Side-chain changes in an antibody Fv against a bacterial response regulator

The binder covered a largely helical, partly hydrophobic surface on a response regulator transcription factor from Gallaecimonas pentaromativorans. All structures and outcomes here came from computation rather than measurement, and real binding may differ.

Target: MSTPSLVAIVDDEAPIRAALNSLVRVLGYQAVEFDCAEAFLASAAYSHSQCQCLIVDVQMPGMSGLELLDKLKNEANPLPVIIISAHFESKTKQKPDGALCMLSKPFSAEQMIACLDEALSA

Starting Fv: VH: QVQLQESGPGLVKPSETLSLTCTVSGFSKSSLLWSWIRQPPGKGLEWIGYIFSKGFSNFHSPLKSRVTISVDTSKNQFSLKLSSVTAADTAVYYCAKAGDYTGSDGVPAFQYAYWGQGTLVTVSS VL: DIQMTQSPSSLSASVGDRVTITCRASENNDFSLAWYQQKQGKAPKLLLYADSNLADGVPSRFSGSGSGTDYTLTISSLQPEDFATYFCQHHLSATFTFGQGTKLEIK

Structure prediction before any mutation:
């Protein structure tokens, strides 16, 4: 009976953050929210490695989700990253290097379950 | 167009296992979250538990030790087993399924859009 | 499990009245609240999801609001067909907890 894994959620739109938080919790995990990448980087979730998975949206003011992913890669940070992208401008279907998963909105609960299982099985 | 129907014995003896099946018919694009809810006569709704069709599940804590929810591999049925029943388990039992709702955000929502008619199960000698 | 407390437990109102039903969660929670209507002898019917979104076919006289621990269902102008019991429900921490219900009787 272990403490549920903590998932960090980074998204600049409050309704989306709340929906992701609710989804993560229904799936049996704990969640902590940040409204930008910089807030996550200033947090104990990052500095003290308190979270076991990061869900981050691609498009945000300031540092983007892809820039945050690159920062974590450059640090050799093993934190699993799930990229969430809005319905498409770019038409690319390949996940970014260093990300565990990429999910295009709208996505299914089964897709998120698969990503979280992979991220948190270690 | 999606229809759910509960089936199973309407009478179960104390200490035995209550066993119900929910059959889903019609076309559905809904989420994979499948649930059982019950309502004792004259009382409110009590969520029993849910299962996603390929494994993850959770249950109402007071019932957890007595409840099994499973999905038939045919994708048309899921079931409830409640062991060691007493008179307190007398209720109308509903199966329910989440709809294809997302918020404006494209993230899945878990609200019960589809319900069976309910079936009364009486626990009595 | 999280407890959901509805208020009032019952009420009577006249056709045309504005009716408000409240739902309080025992813990601070995120927006994941739904409202259901149940007419006697029938299965519950989804009215609102994700706090304030109307389910398909639900009249616009129904609305929802709230945040944190406190949520409301409002019927802006009560109709005879709105006689029913109303339940709130949320899905936080992998549980789906219903309120005890509010019985609405029309005078």
């Amino acid at each position: 009976m272990s403490t549920p894994s903590l998932v960090a959620i980074v998204d600049d739109e409050a309704p989306i953050r709340a929906a992701l938080n609710s989804l993560v919790r229904v799936l049996g995990y704990q969640a902590v929210e940040f409204d930008c990448a910089e807030a996550f980087l200033a947090s104990a979730a990052y500095s003290h490695s308190q979270c076991q998975c990061l869900i981050v949206d691609v498009q945000m003011p300031g540092m983007s989700g892809l820039e945050l992913l690159d920062k974590l890669k450059n640090e050799a940070n093993p934190l699993p990253v799930i990229i969430i992208s809005a319905h498409f401008e770019s038409k690319t279907k390949q996940k970014p290097d260093g990300a565990l998963c990429m999910l295009s909105k709208p996505f299914s609960a089964e897709q998120m379950i698969a990503c979280l299982d992979e991220a948190l099985s270690a | 167009q999606v229809q759910l129907q509960e089936s199973g014995p309407g009478l179960v003896k104390p200490s035995e296992t209550l066993s119900l099946t929910c059959t889903v018919s019609g076309f559905s694009k809904s989420s994979l979250l499948w649930s059982w809810i019950r309502q004792p006569p004259g009382k409110g709704l009590e969520w029993i538990g849910y299962i996603f069709s390929k494994g993850f599940s959770n249950f109402h804590s007071p019932l957890k030790s007595r409840v099994t929810i499973s999905v038939d591999t045919s994708k048309n049925q899921f079931s409830l087993k409640l062991s060691s029943v007493t008179a307190a388990d007398t209720a109308v039992y509903y199966c329910a399924k989440a709809g294809d709702y997302t918020g404006s955000d494209g993230v899945p929502a878990f609200q019960y859009a589809y319900w069976g008619q309910g079936t009364l199960v009486t626990v009595s000698s | 499990d999280i407890q959901m407390t509805q208020s009032p437990s019952s009420l009577s109102a006249s056709v045309g009245d504005r009716v408000t039903i409240t739902c309080r969660a025992s813990e601070n929670n995120d927006f994941s609240l739904a409202w259901y209507q149940q007419k006697q002898g029938k299965a519950p019917k989804l009215l609102l999801y994700a706090d304030s979104n109307l389910a398909d076919g639900v009249p616009s006289r129904f609305s929802g609001s709230g945040s944190g621990t406190d949520y409301t269902l409002t019927i802006s102008s009560l109709q005879p067909e709105d006689f029913a019991t109303y339940f709130c429900q949320h899905h936080l921490s992998a549980t789906f907890t219903f309120g005890q219900g509010t019985k609405l009787e029309i005078k």

The surface comprised a helix running from Ala14 to Leu27, a loop from Lys105 to Ser108, and the next helix, bearing Ala109, Glu110 and Ile113. Target residues appear without a prefix; H: and L: mark the binder's heavy and light chains, each numbered sequentially. Every design was compared with its parent, the best design so far, and only changes that produced a new parent were carried forward.

1. With H:Y50G/H:F52W, the binder was predicted to hold the target more loosely. In CDR-H2, H:Tyr50 had hydrogen-bonded to the Val26 backbone, which glycine no longer reached. H:Trp52 supplied such a bond and lay against Val26 and Leu27, but lacked phenylalanine's contact with Ile113. The larger ring apparently did not make up for the losses.

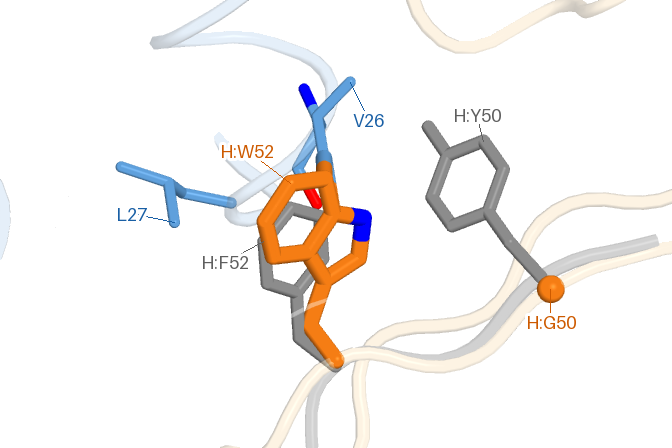
H:Y50G/H:F52W near Val26 and Leu27, the old binder laid onto the new pose, with old side chains gray, new ones orange and target residues blue. These views use one predicted model apiece and draw its polar contacts as dashes; the text goes by what most predictions agree on, which may be fewer bonds.

2. Calculations indicated that H:V107S strongly disfavored complex formation. This CDR-H3 valine had nestled among Ala19, Leu20, Leu23 and Phe107; with serine, the binder could not be placed reliably. A small polar side chain presumably suited that hydrophobic pocket poorly.

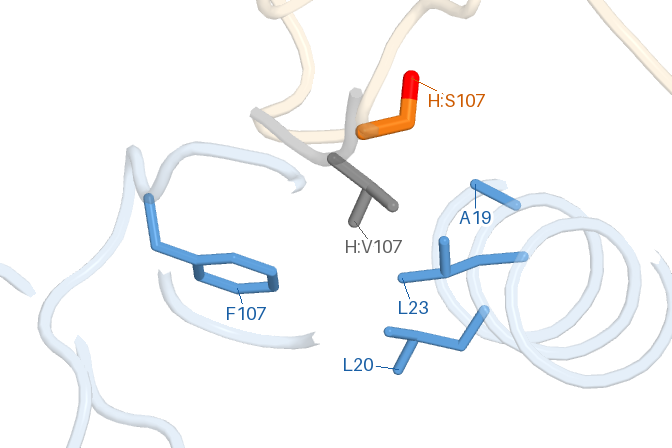
H:V107S with Ala19, Leu20, Leu23 and Phe107.

3. Through L:H91L, predicted affinity rose sharply, giving a new parent. The CDR-L3 histidine had hydrogen-bonded to Ser22, whereas leucine rested on Val26, as H:Tyr50 now did too. Covering this nonpolar side chain was probably worth more than the hydrogen bond.

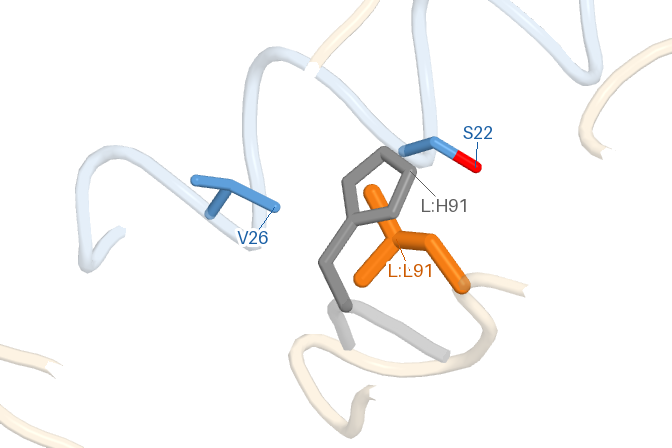
L:H91L with Ser22 and Val26.

4. H:K54A/H:P108W yielded a far looser modelled binder. H:Lys54 had formed a salt bridge with Asp117, and H:Pro108 had fitted against Leu23, Phe107, Ser108 and Ala109. No dependable pose emerged. Tryptophan may have overfilled the proline's space, although the lysine's removal could also have contributed.

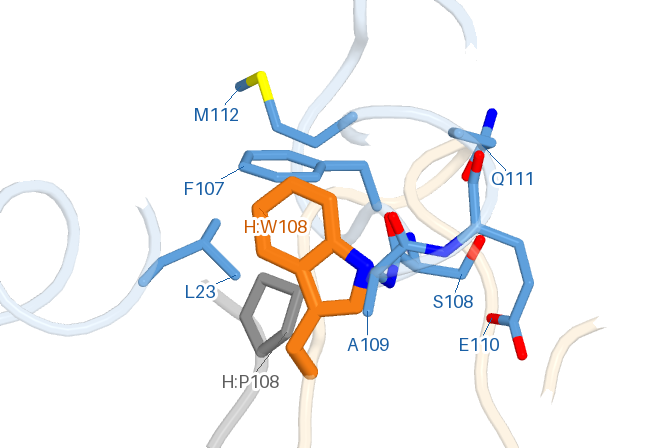
H:P108W, laid onto the earlier design's pose, with Leu23 and the stretch from Phe107 to Met112.

5. For the L:S93N variant, binding probably improved, and it became the parent. Serine and asparagine alike only grazed Arg25 from CDR-L3, so the contacts left the gain unexplained.

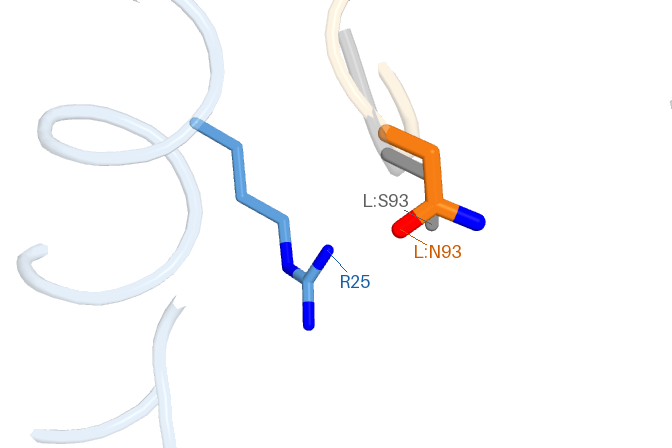
L:S93N beside Arg25.

6. With L:F31G, the binder was expected to hold the target much as before, and the parent stayed. Neither residue made lasting contact from CDR-L1, suggesting that the ring was dispensable at this stage. A new backbone hydrogen bond between H:Ser30 and Glu110 brought no net benefit.

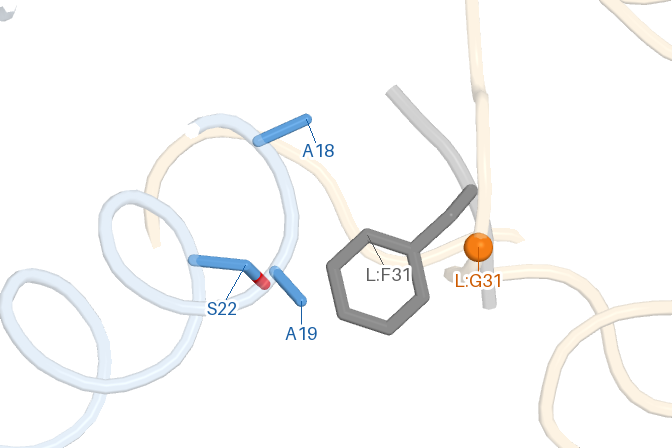
L:F31G near Ala18, Ala19 and Ser22.

7. Calculations indicated that H:A109V/L:D30H favored complex formation, and both changes were kept. L:Asp30 had touched Ala18; histidine lay against Pro15 instead, a plausible partner for a ring. H:Val109, like alanine, made no persistent contact, while H:Phe52 gained one with Val26. Neither change could be credited alone.

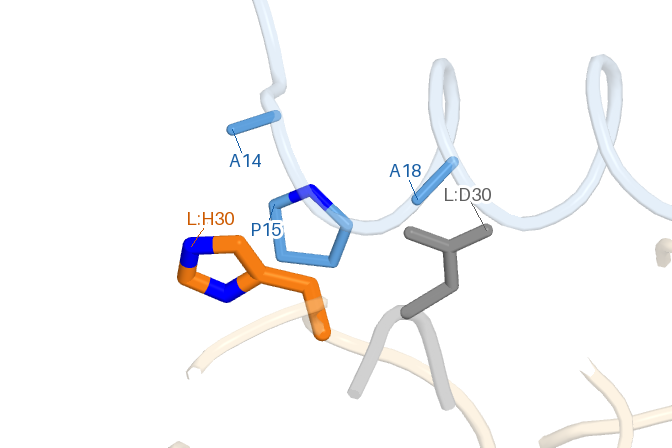
L:D30H with Ala14, Pro15 and Ala18.

8. Under H:S30T/H:L33H, predicted affinity held steady, and neither change was retained. Before and after, these CDR-H1 positions merely brushed Glu110 and Val26, respectively, which probably explained their tolerance. H:Phe56 also reached Val26, without evident advantage.

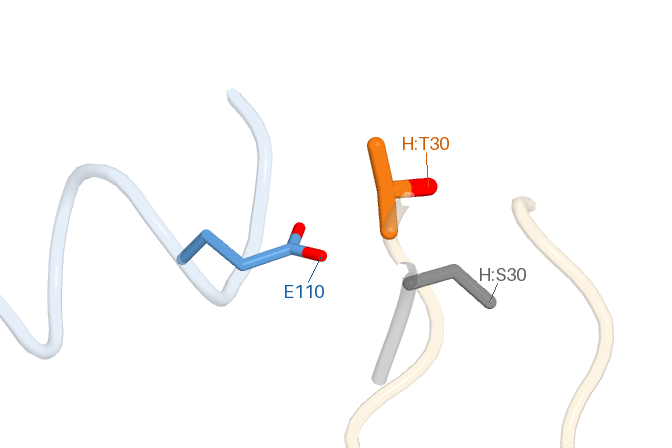
H:S30T beside Glu110.

9. H:F52Y/H:F110Y made a looser modelled binder than the parent. H:Tyr52 kept Leu27 but lost Val26; H:Tyr110 kept Leu23 and Val26 but lost Ala109. Although H:Leu33 and H:Phe56 gained contact with Val26, H:Asp105 came close to the like-charged Glu13. A hydroxyl in nonpolar surroundings or that repulsion may have been costly.

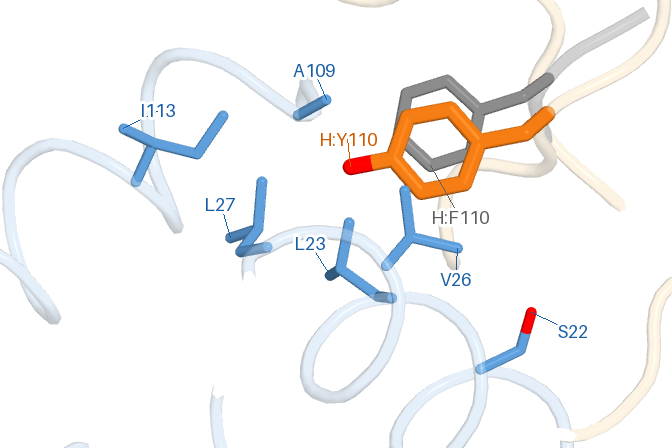
H:F110Y among Ser22, Leu23, Val26, Leu27, Ala109 and Ile113.

10. For H:Y50E/H:G106D/H:V107A, binding probably deteriorated severely. The parent had used H:Tyr50 to grip Val26, H:Gly106 for a backbone-to-backbone hydrogen bond with Phe107, and H:Val107 to contact Ala19, Leu20 and Phe107. The variant found no convincing pose. Placing two acids by nonpolar residues while shrinking the valine offered several possible causes.

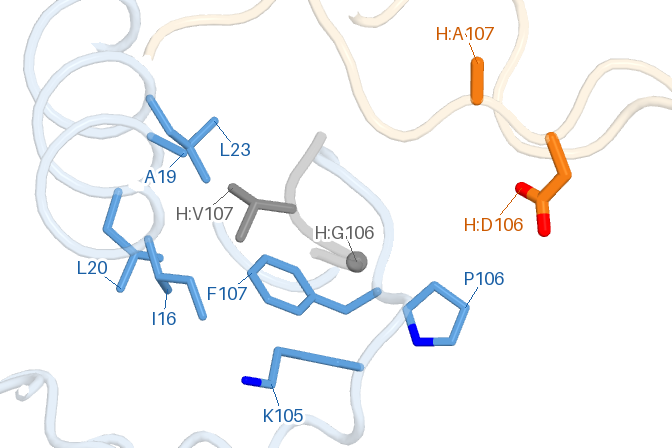
H:G106D/H:V107A, laid onto the earlier design's pose, with Ile16, Ala19, Leu20, Leu23, Lys105, Pro106 and Phe107.

11. With H:T102V/L:A94W, the predicted grip on the target loosened. H:Val102 skimmed Pro106 and Phe107, as threonine had. L:Ala94 had sat against Val26, but tryptophan lay on Arg25 instead, perhaps being too large for the original spot. A new contact between L:His30 and Ala14 did not compensate.

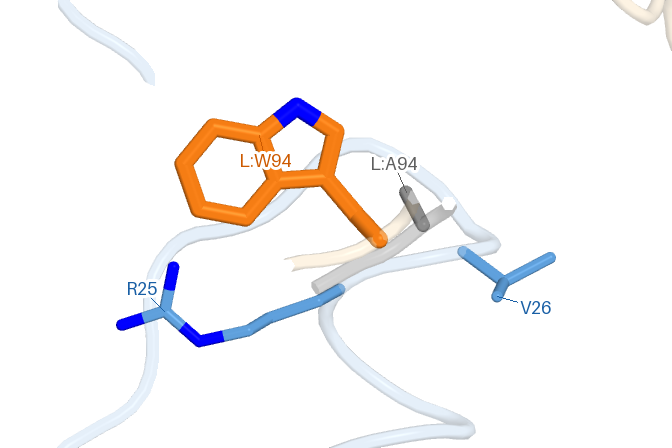
L:A94W with Arg25 and Val26.

12. Calculations indicated that H:G103N/H:D105Y/L:S32L favored complex formation, making this the parent. H:Asp105 had contacted only Ile16; tyrosine covered Glu13, Pro15 and Ile16 and removed a charge near the glutamate. At two previously unengaged positions, L:Leu32 met Ala19 and H:Asn103 lightly touched Pro15 and Ala19. H:Val107 gained Ile16, and L:Phe31 reached Ala14 and Pro15. Together, this wider coverage apparently outweighed losing the salt bridge between H:Lys54 and Asp117.

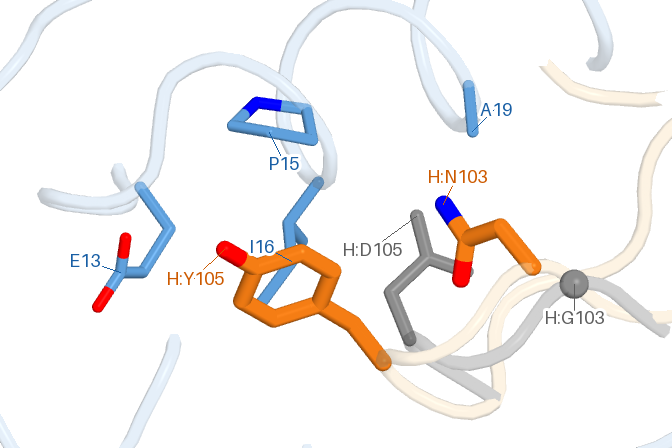
H:G103N/H:D105Y with Glu13, Pro15, Ile16 and Ala19.

13. Through H:V109P, predicted affinity fell steeply. Valine had only grazed Ala19, and proline made no lasting contact. However, H:Tyr105 lost Glu13, H:Val107 lost Ile16 and H:Leu32 lost Glu110. Proline restricts the backbone and lacks an amide hydrogen, so it may have distorted CDR-H3.

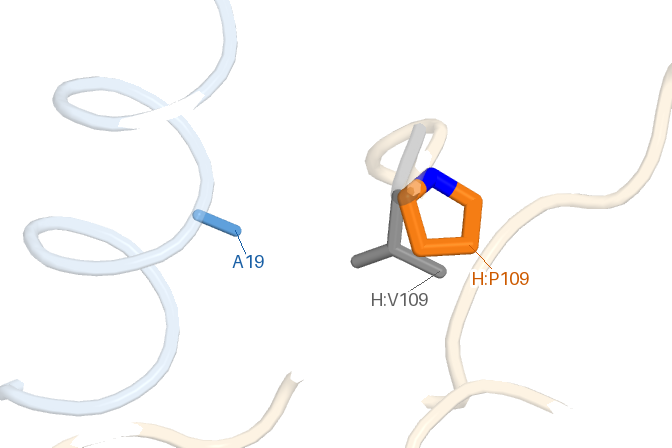
H:V109P near Ala19.

14. L:F31Y produced a modelled binder about as tight as the parent and was not adopted. Tyrosine preserved the ring's contacts with Ala14 and Pro15 and added Ala18, while H:Leu32 lost Glu110. The extra hydroxyl seemed tolerated but unnecessary.

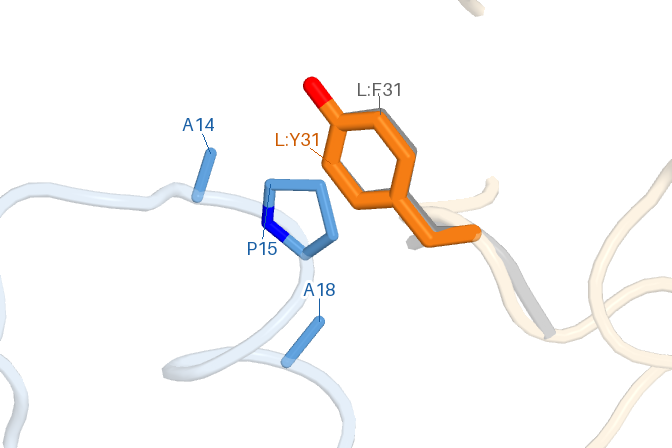
L:F31Y with Ala14, Pro15 and Ala18.

15. For H:L33I/H:F52Y/L:F31Y, binding probably remained about the same, so the parent stood. H:Ile33 stayed marginal to Val26, H:Tyr52 kept Leu27 but lost Ile113, and L:Tyr31 again added Ala18. H:Lys54 regained its salt bridge with Asp117. Small gains and losses may have cancelled, and tyrosine at H:52 was evidently not always harmful.

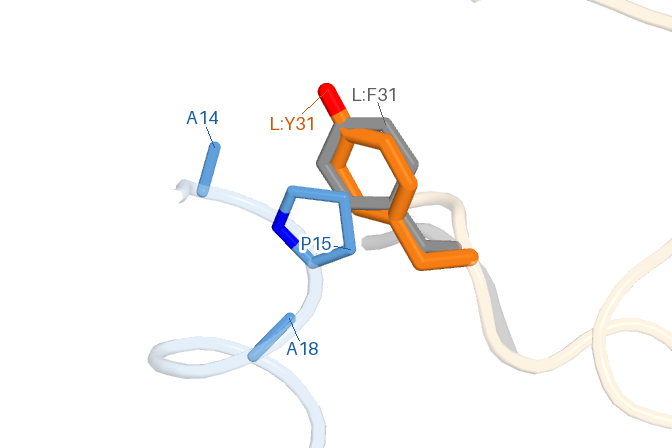
L:F31Y, from the triple variant, with Ala14, Pro15 and Ala18.

16. With H:Y50K/L:L32F, the binder was predicted to hold the target far more loosely. Lysine still touched Val26 but lacked tyrosine's backbone hydrogen bond, and L:Phe32 lost leucine's contact with Ala19. H:Tyr105, H:Val107 and L:Phe31 lost Glu13, Ile16 and Ala14, respectively, although the Asp117 salt bridge returned. Either change might have unsettled the fit along the helix.

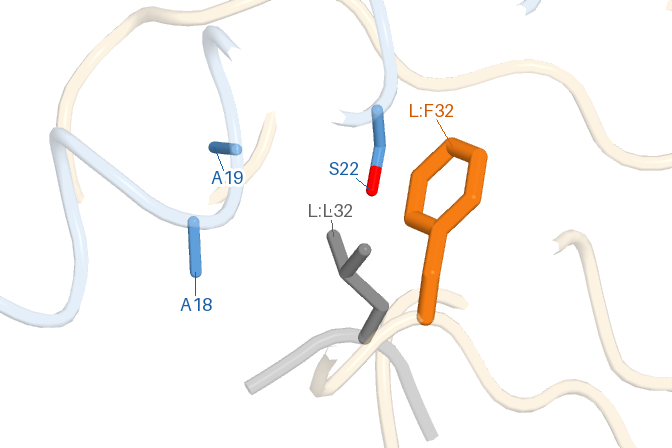
L:L32F near Ala18, Ala19 and Ser22.

The best overall was design 12, which carried H:G103N/H:D105Y/H:A109V/L:D30H/L:S32L/L:H91L/L:S93N. It had a confidently modelled interface and was predicted to bind far better than the start.

Final Fv: VH: QVQLQESGPGLVKPSETLSLTCTVSGFSKSSLLWSWIRQPPGKGLEWIGYIFSKGFSNFHSPLKSRVTISVDTSKNQFSLKLSSVTAADTAVYYCAKAGDYTNSYGVPVFQYAYWGQGTLVTVSS VL: DIQMTQSPSSLSASVGDRVTITCRASENNHFLLAWYQQKQGKAPKLLLYADSNLADGVPSRFSGSGSGTDYTLTISSLQPEDFATYFCQHLLNATFTFGQGTKLEIK

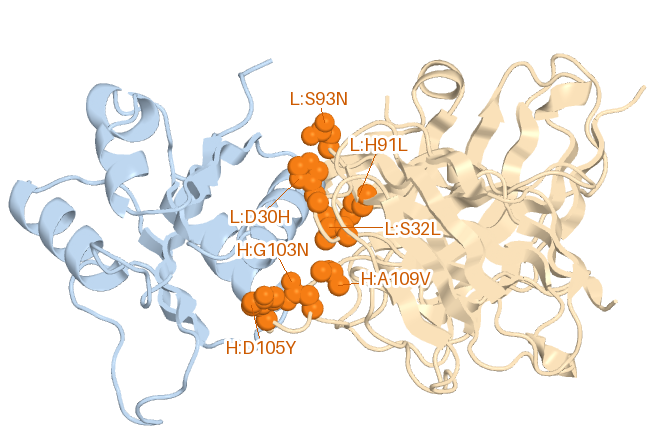
The whole final complex, with the target pale blue, the binder pale orange and side chains differing from the start as orange spheres.

The predictions favored close nonpolar packing, anchored by two hydrogen bonds to the target's backbone: H:Tyr50 to Val26 and H:Gly106 to Phe107. In CDR-H3, they favored hydrophobic H:Val107 among Ile16, Ala19, Leu20 and Phe107, with compact H:Pro108 and aromatic H:Phe110 against Leu23. Val26 suited leucine at L:91 and a small residue at L:94, while H:Phe52 and H:Phe56 covered Leu27. Aromatic H:Tyr105 over Pro15 and Ile16, and aliphatic L:Leu32 on Ala19, were favored as part of a group.

The clearest things to avoid were serine at H:107 and proline at H:109. Designs that replaced H:Tyr50, put an acid at H:106, added a hydroxyl at H:110, or placed larger rings at H:108, L:32 or L:94 were also disfavored, though always alongside other changes. The Asp117 salt bridge appeared optional, and H:30, H:33 and L:31 tolerated substitution with little predicted effect.